The target is a ParD family antitoxin from a type II toxin-antitoxin system of a Chloroflexota bacterium, possibly just one domain of the protein. Its site consists of a short loop and neighboring helical surface, and the binder is an antibody Fv.

Target sequence: MLEQPAIKALEVIANTLVGTGRYQTQTEAIRGIAIEQVNRKISLYESRVKRFEKKHRANFEIFGKRLRGRATIRQEDEWMEWEAALAMLAAWRNAKKAIEN

Starting heavy and light chains: VH: EVQLQESGPSLVKPSQTLSLTCSVTGDPGTEPRFSWIRKFPGNKLEYMGYIRYNGDTYYHPSLKSRISITRDTSKNQYYLQLNSVTTEDTATYYCASSFGYVWGAGTTVTVSS VL: DIVLTQSPATLSVTPGDSVSLSCRASQSVDVFLHWYQQKSHESPRLLIKYIMSLMSGIPSRFSGSGSGTDFTLSINSVETEDFGMYFCQQLRKFPSTFGGGTKLEIK

This is the structural model for those sequences.
């Protein structure tokens, strides 16, 4: 259940963005705020995935195959961290698509 | 595709050793871990430990003195031994692959005189 | 060990209701929190990995949310097949631990 103070805060921000010319309407401002937050998250997890790909000179599937029968405990931890980053990236990309509809 | 099935005795006497087998069929893929997990009466789940593909084992500290997890790669089987059991070890025992992505059907073990 | 506290212990609902199940960790588990469903006489089934990532074949009425220490499993419009036990699991620190479970039952 959304509280009235939280809704009011969003309305204040949206109205300020309209008043300063960033957006034409409150609806566009609210959608723009949501897209900005989603894009920040996508960027964060894309960056994590790229760091793993550069470190291991592989994509996730190739890295996983390399671990069979030879993984260190650190490599297992990295596998899980990489899988988590991919899961999060997918979730935020889906949220973006839902907002853009 | 990967299937796990536990087998072993359903009744074990106190102070004896509980021995269970997990048989794996299907493609195990690149999974790094096979785990043993148990569910007590009252629905409490406990992660007992795991064995990595290279043979290294990691055990719950409370079980460390009496647990052993081993494997036979030629038979595609994983084993649990739990020494010196008491009635508090009565539970349903599961094996699981890959951090819990696939679980076996479970086997109920009662520890009783 | 990281303690996971699930609430409520039992949740009685009518099919069609929407519900939220809580899991709270004694310390941060980052994103390493999974949700399982276990129906009577079945093994646990992984529903959601990493807070919010639905496993293949899980209906979209299930969703997960939260961060760090506070997590929620939501079921929008409960169906009769959804009744059973729900567990959270953390994989941040060994040993991995589970919550005490929430029983979802018909009112």
């Amino acid at each position: 259940m959304l509280e009235q103070p939280a809704i009011k805060a969003l309305e204040v921000i949206a109205n300020t963005l309209v008043g300063t010319g960033r957006y034409q309407t409150q609806t566009e401002a609210i959608r723009g705020i949501a897209i900005e937050q989603v894009n920040r998250k996508i960027s964060l997890y894309e960056s994590r995935v790229k760091r793993f790909e550069k470190k291991h000179r592989a994509n996730f599937e190739i890295f996983g195959k390399r671990l069979r029968g030879r993984a260190t405990i650190r490599q297992e931890d990295e596998w899980m961290e990489w899988e988590a980053a991919l899961a999060m990236l997918a979730a935020w990309r889906n949220a973006k698509k839902a907002i853009e509809n | 595709e990967v299937q796990l099935q536990e087998s072993g005795p359903s009744l074990v006497k106190p102070s004896q050793t509980l021995s269970l087998t997990c048989s794996v069929t299907g493609d195990p893929g690149t999974e790094p871990r096979f785990s043993w997990i148990r569910k007590f009466p009252g629905n409490k789940l406990e992660y007992m430990g795991y064995i990595r593909y290279n043979g290294d084992t990691y055990y719950h500290p409370s079980l460390k003195s009496r647990i052993s997890i081993t494997r036979d790669t030629s038979k595609n089987q994983y084993y649990l031994q739990l020494n010196s059991v008491t009635t508090e070890d009565t539970a349903t025992y599961y094996c699981a692959s890959s951090f819990g992505y696939v679980w076996g059907a479970g086997t109920t073990v009662t520890v009783s005189s | 060990d990281i303690v996971l506290t699930q609430s409520p212990a039992t949740l009685s609902v009518t099919p069609g209701d929407s519900v939220s199940l809580s899991c709270r960790a004694s310390q941060s588990v980052d994103v390493f929190l999974h949700w399982y469903q276990q129906k009577s006489h079945e093994s646990p089934r992984l529903l959601i990995k990493y807070i919010m990532s639905l496993m293949s074949g899980i209906p979209s009425r299930f969703s997960g949310s939260g961060s760090g220490t506070d997590f929620t499993l939501s079921i929008n419009s409960v169906e009769t097949e959804d009744f059973g036990m729900y567990f959270c699991q953390q994989l941040r620190k060994f040993p991995s631990t589970f919550g005490g479970g929430t029983k979802l039952e018909i009112k």

Numbering is sequential along each chain. The target's loop spans R68 to T72, and the helical part includes E76, W79, M80, E83 and A87. Nothing here rests on measurement: every structure and every effect is predicted. Each trial is compared with the parent, the best design so far.

## Trial 1

Problem: What follows from two light-chain mutations, Y to R at position 50 (CDR-L2) and L to I at position 91 (CDR-L3)?

Solution: Predicted affinity is much lower. In the parent, light Y50 lies against the target's M80, E83, A84 and A87 and hydrogen-bonds to E83, while light L91 touches M80. The variant cannot be placed reliably. Arginine could pair with E83, but plausibly cannot replace a flat ring on this largely nonpolar patch.

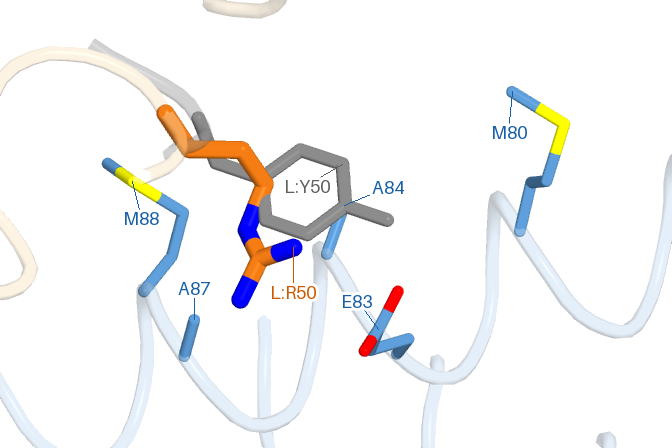
Light Y to R at position 50 near target M80, E83 and A87, with the old side chain gray, the new one orange and target residues blue. The close-ups each come from a single predicted structure, whose polar contacts are dashed; the text counts only contacts that most of the models share.

## Trial 2

Problem: What about light Y to K at position 50 with light M to G at position 52?

Solution: The pair is expected to reduce affinity sharply, and the binding geometry becomes uncertain. Besides losing the ring, it removes the CDR-L2 methionine that covers the target's M88 and A91. Either loss could matter.

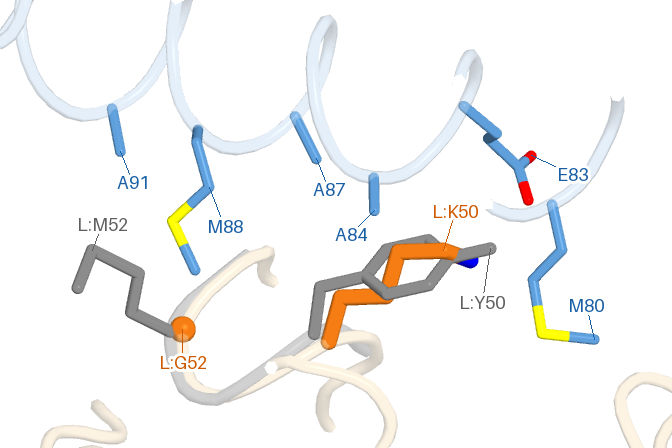
Light Y to K at position 50 and M to G at position 52, overlaid on the parent's pose near target E83, M88 and A91.

## Trial 3

Problem: Suppose light Y to K at position 50 comes with light L to F at position 91 instead?

Solution: This is expected to be a far weaker binder, with no dependable pose. A new ring at the position facing target M80 does not rescue the lysine variant.

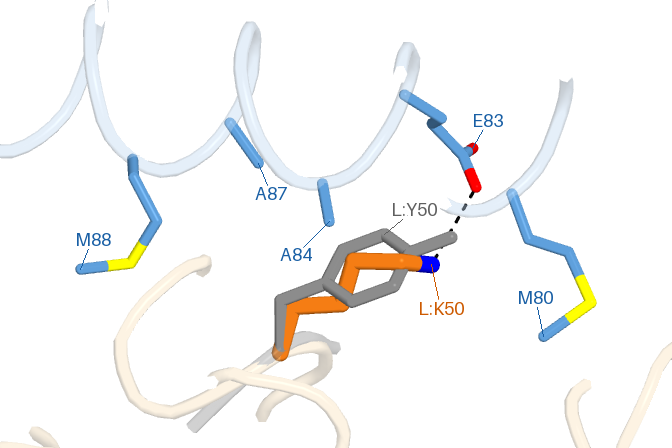
Light Y to K at position 50 near target M80, E83 and A84.

## Trial 4

Problem: How do heavy G to R at position 29 (CDR-H1) and heavy Y to H at position 58 (CDR-H2) fare?

Solution: Predicted affinity is about the same, so the parent stays. Heavy R29 reaches the target's R68 and G69, which glycine did not. However, position 58 loses its faint touch on target I73, and heavy R52 loses a hydrogen bond to the target's T72 backbone. The changes may cancel.

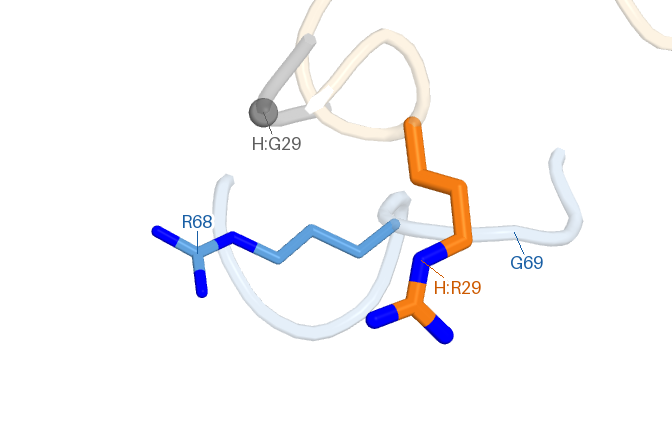
Heavy G to R at position 29 near target R68 and G69, with the parent overlaid on the new pose.

## Trial 5

Problem: What happens with heavy G to A at position 29 and light Y to R at position 50?

Solution: Predicted affinity is far lower, and no convincing complex emerges. Heavy G29 has no stable contact to lose, so suspicion falls on the missing light tyrosine.

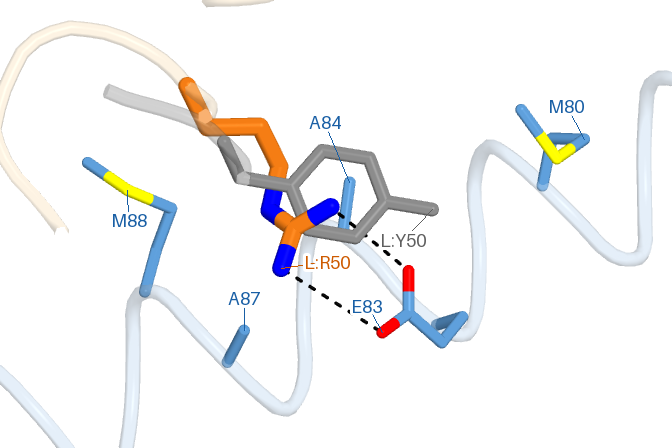
Light Y to R at position 50 near target M80, E83 and A87.

## Trial 6

Problem: What comes of heavy T to D at position 30 (CDR-H1) and heavy Y to V at position 53 (CDR-H2)?

Solution: Affinity is expected to change little. Heavy D30 meets the target's G64 and forms a salt bridge with R68, where threonine had no lasting contact. Valine keeps tyrosine's contact with target G69, while heavy R52 loses its bond to target T72. Exposed salt bridges often add little, since water competes for both charges.

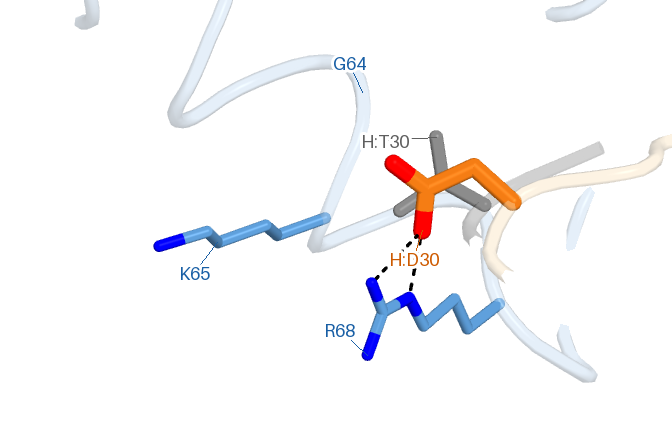
Heavy T to D at position 30 near target G64, K65 and R68.

## Trial 7

Problem: Within CDR-H2, what do heavy R to K at position 52 and N to W at position 54 do?

Solution: They leave predicted affinity essentially unchanged. Lysine keeps the salt bridge to target E76 but gives up arginine's contacts with A71, T72 and I73. Heavy W54 takes over target G69 from heavy Y53, exchanging one contact for another.

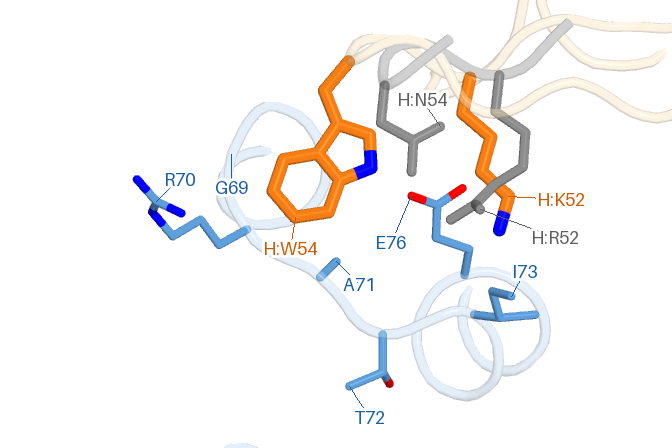
Heavy R to K at position 52 and N to W at position 54 near target G69, T72 and E76.

## Trial 8

Problem: How about heavy R to L at position 52 with light L to V at position 91?

Solution: The variant is expected to bind about as well as the parent. Leucine sacrifices the salt bridge and hydrogen bonds but rests against the target's T72, I73 and E76, and valine still reaches M80. New hydrogen bonds from heavy G29 and N54 to the target loop may compensate.

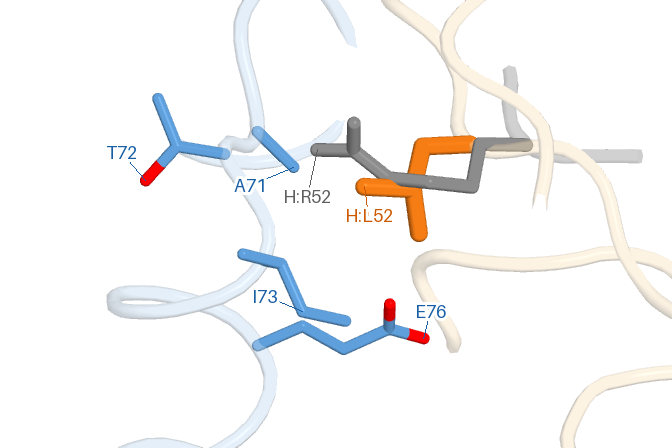
Heavy R to L at position 52 near target T72, I73 and E76.

## Trial 9

Problem: What results from heavy Y to V at position 53 and heavy F to Y at position 99 (CDR-H3)?

Solution: Predicted affinity holds roughly level. Position 53 shifts from target G69 to R68, and position 99 keeps target M80 but loses W79. Heavy P32 also leaves target E76. These losses carry no evident net cost.

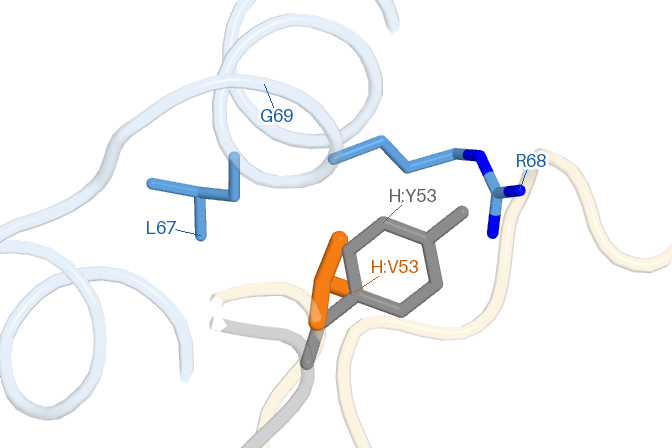
Heavy Y to V at position 53 near target L67, R68 and G69.

## Trial 10

Problem: What of heavy Y to H at position 53 and heavy Y to A at position 101 (CDR-H3)?

Solution: No real change in affinity is expected, and the starting design remains the parent. Histidine adds contact with target R70 and a hydrogen bond to the G69 backbone. That may offset the loss of heavy Y101's packing and hydrogen bond with target E83.

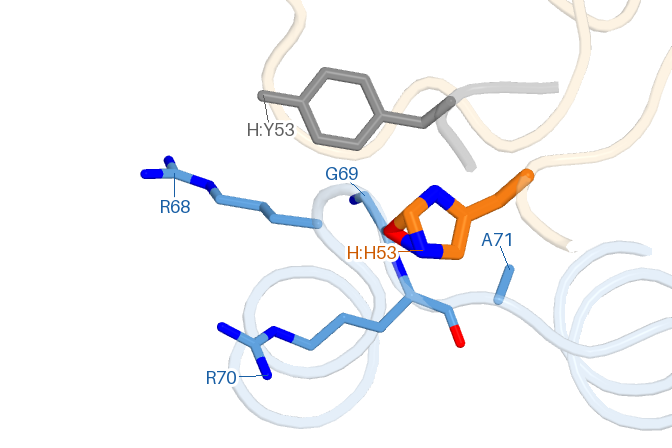
Heavy Y to H at position 53 near target G69, R70 and A71.

## Trial 11

Problem: How does CDR-L2 respond to light Y to V at position 50 and M to L at position 52?

Solution: A much weaker binder is expected, and its placement is unreliable. Both new residues are nonpolar, but valine has neither tyrosine's broad face nor its hydroxyl for target E83. Hydrophobicity alone seems insufficient, though the leucine may share responsibility.

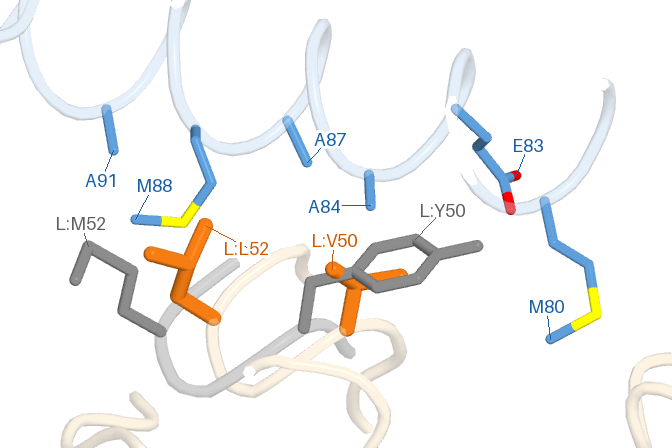
Light Y to V at position 50 and M to L at position 52 near target E83, A87 and M88.

## Trial 12

Problem: What follows from light F to Y at position 32 (CDR-L1) and light S to T at position 53 (CDR-L2)?

Solution: The pair is expected to enhance affinity, and both mutations enter the new parent. Tyrosine covers the target's M80 and A84 just as phenylalanine did, and threonine, like serine, only grazes A87. Heavy R52 even loses its bond to target T72, so the contacts do not explain the gain.

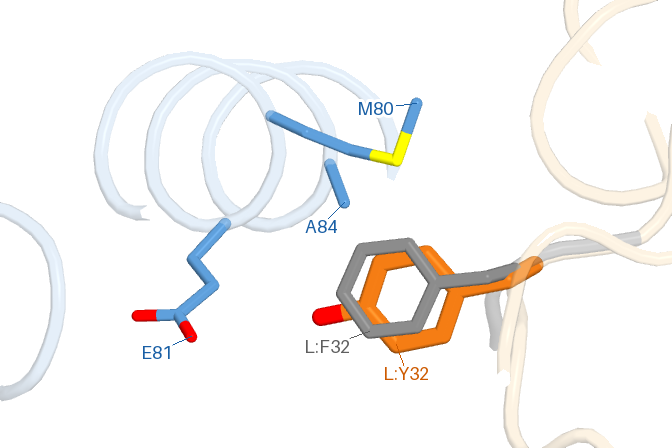
Light F to Y at position 32 near target M80, E81 and A84.

## Trial 13

Problem: What about heavy Y to E at position 53 and light T to I at position 53?

Solution: Predicted affinity is lower, so neither is kept. In this parent, heavy Y53 hydrogen-bonds through its backbone to target E76, whereas glutamate only touches G69. Isoleucine sits more fully on target A87. An extra negative charge near E76 may be unfavorable, but the mutations cannot be separated.

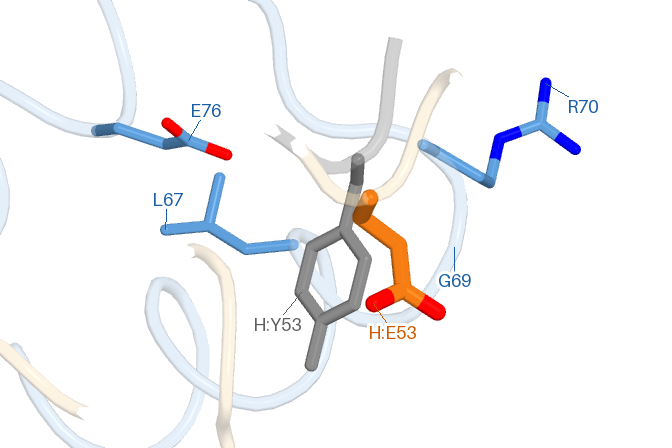
Heavy Y to E at position 53 near target G69, R70 and E76.

## Trial 14

Problem: How do heavy P to F at position 32 (CDR-H1) and heavy F to Y at position 99 fare?

Solution: This is expected to be a stronger binder, and it becomes the parent. Phenylalanine keeps proline's contacts with the target's E76 and W79 and extends to L67, plausibly burying more nonpolar surface. Heavy Y99 retains target W79 and M80 and adds a hydrogen bond to the E76 backbone. It brought no net gain in trial 9, so its value may depend on context.

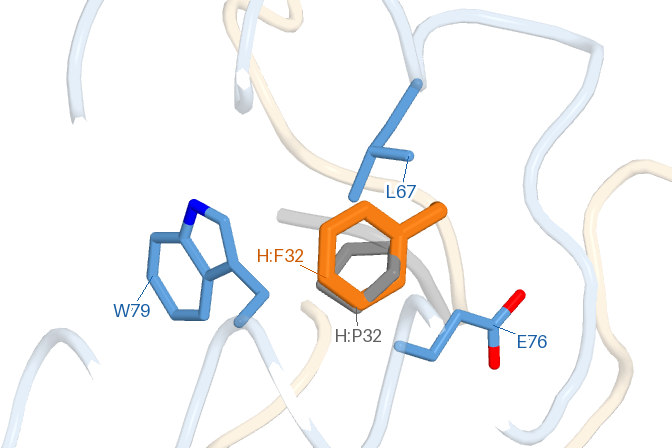
Heavy P to F at position 32 near target L67, E76 and W79.

## Trial 15

Problem: What do heavy G to L at position 29 and heavy Y to W at position 50 (CDR-H2) do?

Solution: Predicted affinity is higher, and both are carried forward. Leucine lies against target R68, replacing glycine's backbone hydrogen bond. Tryptophan has no persistent target contact, where tyrosine brushed I73. Meanwhile, heavy Y53 gains packing on the target's R70 and A71 and a hydrogen bond to the A71 backbone, so the benefit may be partly indirect.

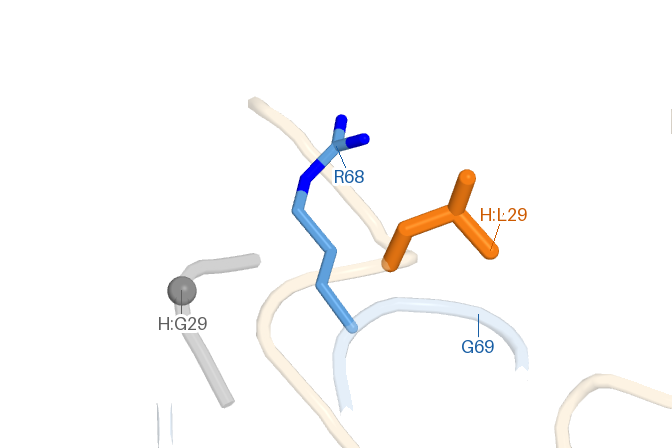
Heavy G to L at position 29 near target R68 and G69, with the parent overlaid on the new pose.

## Trial 16

Problem: What happens with heavy R to L at position 33 (CDR-H1) and heavy Y to K at position 53?

Solution: They are expected to reduce affinity greatly. Leucine cannot keep arginine's salt bridge to target E76. Lysine only skims target G69, abandoning tyrosine's packing and backbone bonds at R70 and A71. Heavy R52 and Y99 also lose hydrogen bonds, suggesting a wider loosening.

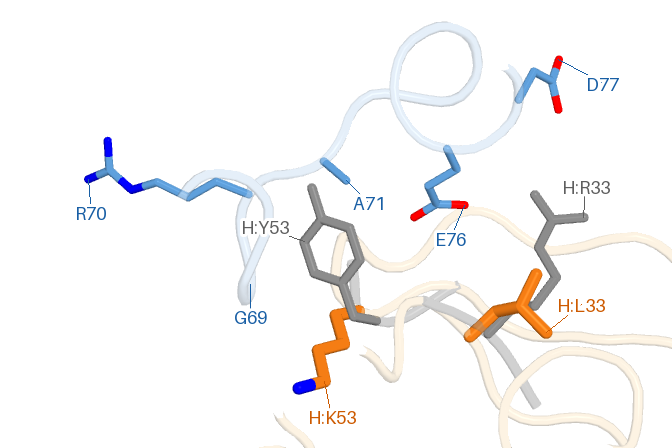
Heavy Y to K at position 53 and R to L at position 33 near target G69, A71 and E76.

## Trial 17

Problem: What comes of heavy Y to L at position 53 and light T to V at position 53?

Solution: Predicted affinity is much lower. Leucine holds target G69 but loses R70 and A71. Valine gains on target A87, while light V31 and M52 lose target M88 and A91, respectively. Heavy Y53 was replaceable earlier, but may matter more now that it engages more of the loop.

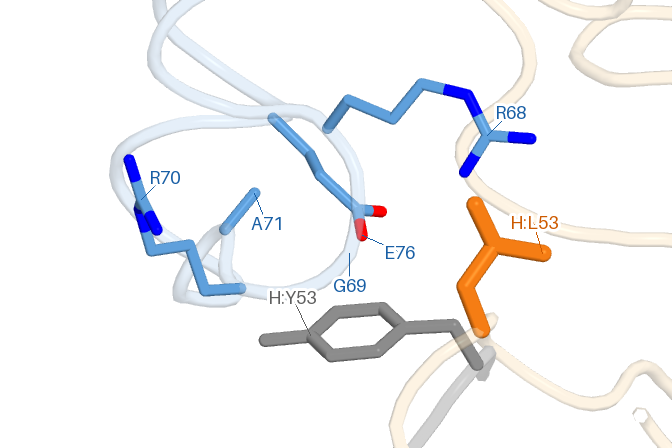
Heavy Y to L at position 53 near target G69, R70 and A71.

## Trial 18

Problem: How about heavy F to G at position 32 and light Y to H at position 50?

Solution: The variant is expected to be a far weaker binder, without a trustworthy pose. Glycine removes the ring that spans the target's L67, A71, E76 and W79. Histidine offers the helix a smaller, more polar ring than tyrosine. Either change could be responsible.

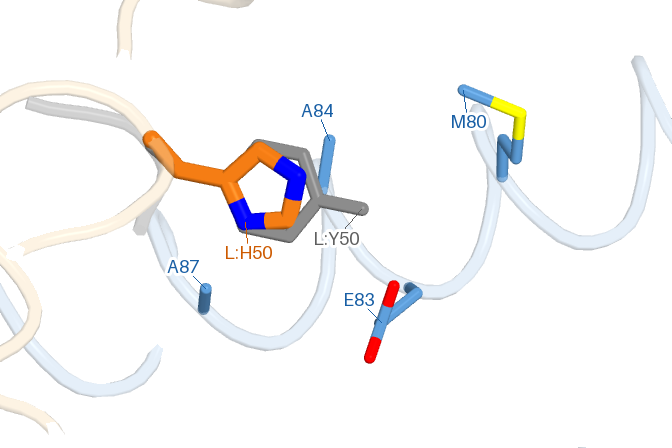
Light Y to H at position 50 near target M80, E83 and A87.

## What the target wants

The best design comes from trial 15. It carries light Y32 and T53 with heavy L29, F32, W50 and Y99. Its modelled interface is confident, and its predicted affinity is much higher than the starting design's.

Final sequences: VH: EVQLQESGPSLVKPSQTLSLTCSVTGDPLTEFRFSWIRKFPGNKLEYMGWIRYNGDTYYHPSLKSRISITRDTSKNQYYLQLNSVTTEDTATYYCASSYGYVWGAGTTVTVSS VL: DIVLTQSPATLSVTPGDSVSLSCRASQSVDVYLHWYQQKSHESPRLLIKYIMTLMSGIPSRFSGSGSGTDFTLSINSVETEDFGMYFCQQLRKFPSTFGGGTKLEIK

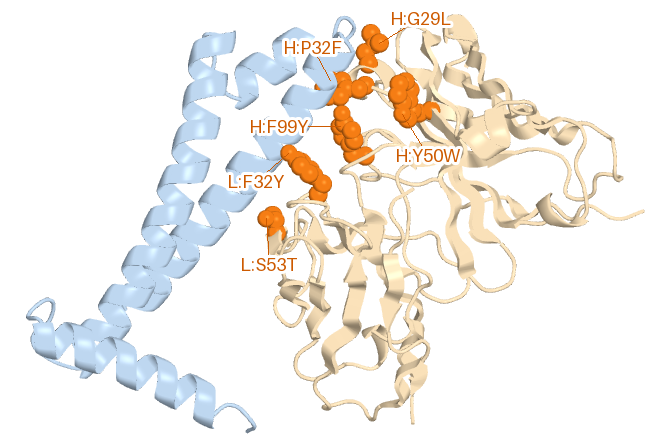
The final complex, with the target pale blue, the binder pale orange and side chains that differ from the start as orange spheres.

The predictions favor aromatic rings on the target's nonpolar surface: heavy F32 on L67 and W79, heavy Y99 on W79 and M80, light Y32 on M80 and A84, and light Y50 across M80 to A87. At the target loop, they favor heavy Y53 against G69 to A71 and heavy L29 against R68. Positive side chains meet the target's acids, with heavy R33 and R52 at E76 and light K49 at E83. Heavy R52 and Y101 appear replaceable when other contacts compensate.

Because mutations come in pairs, individual credit remains an inference. Even so, the predictions argue most consistently against replacing light Y50, whether with a charged, small nonpolar or smaller aromatic residue. They also discourage removing heavy F32 or R33, or replacing heavy Y53 once it is settled against the loop.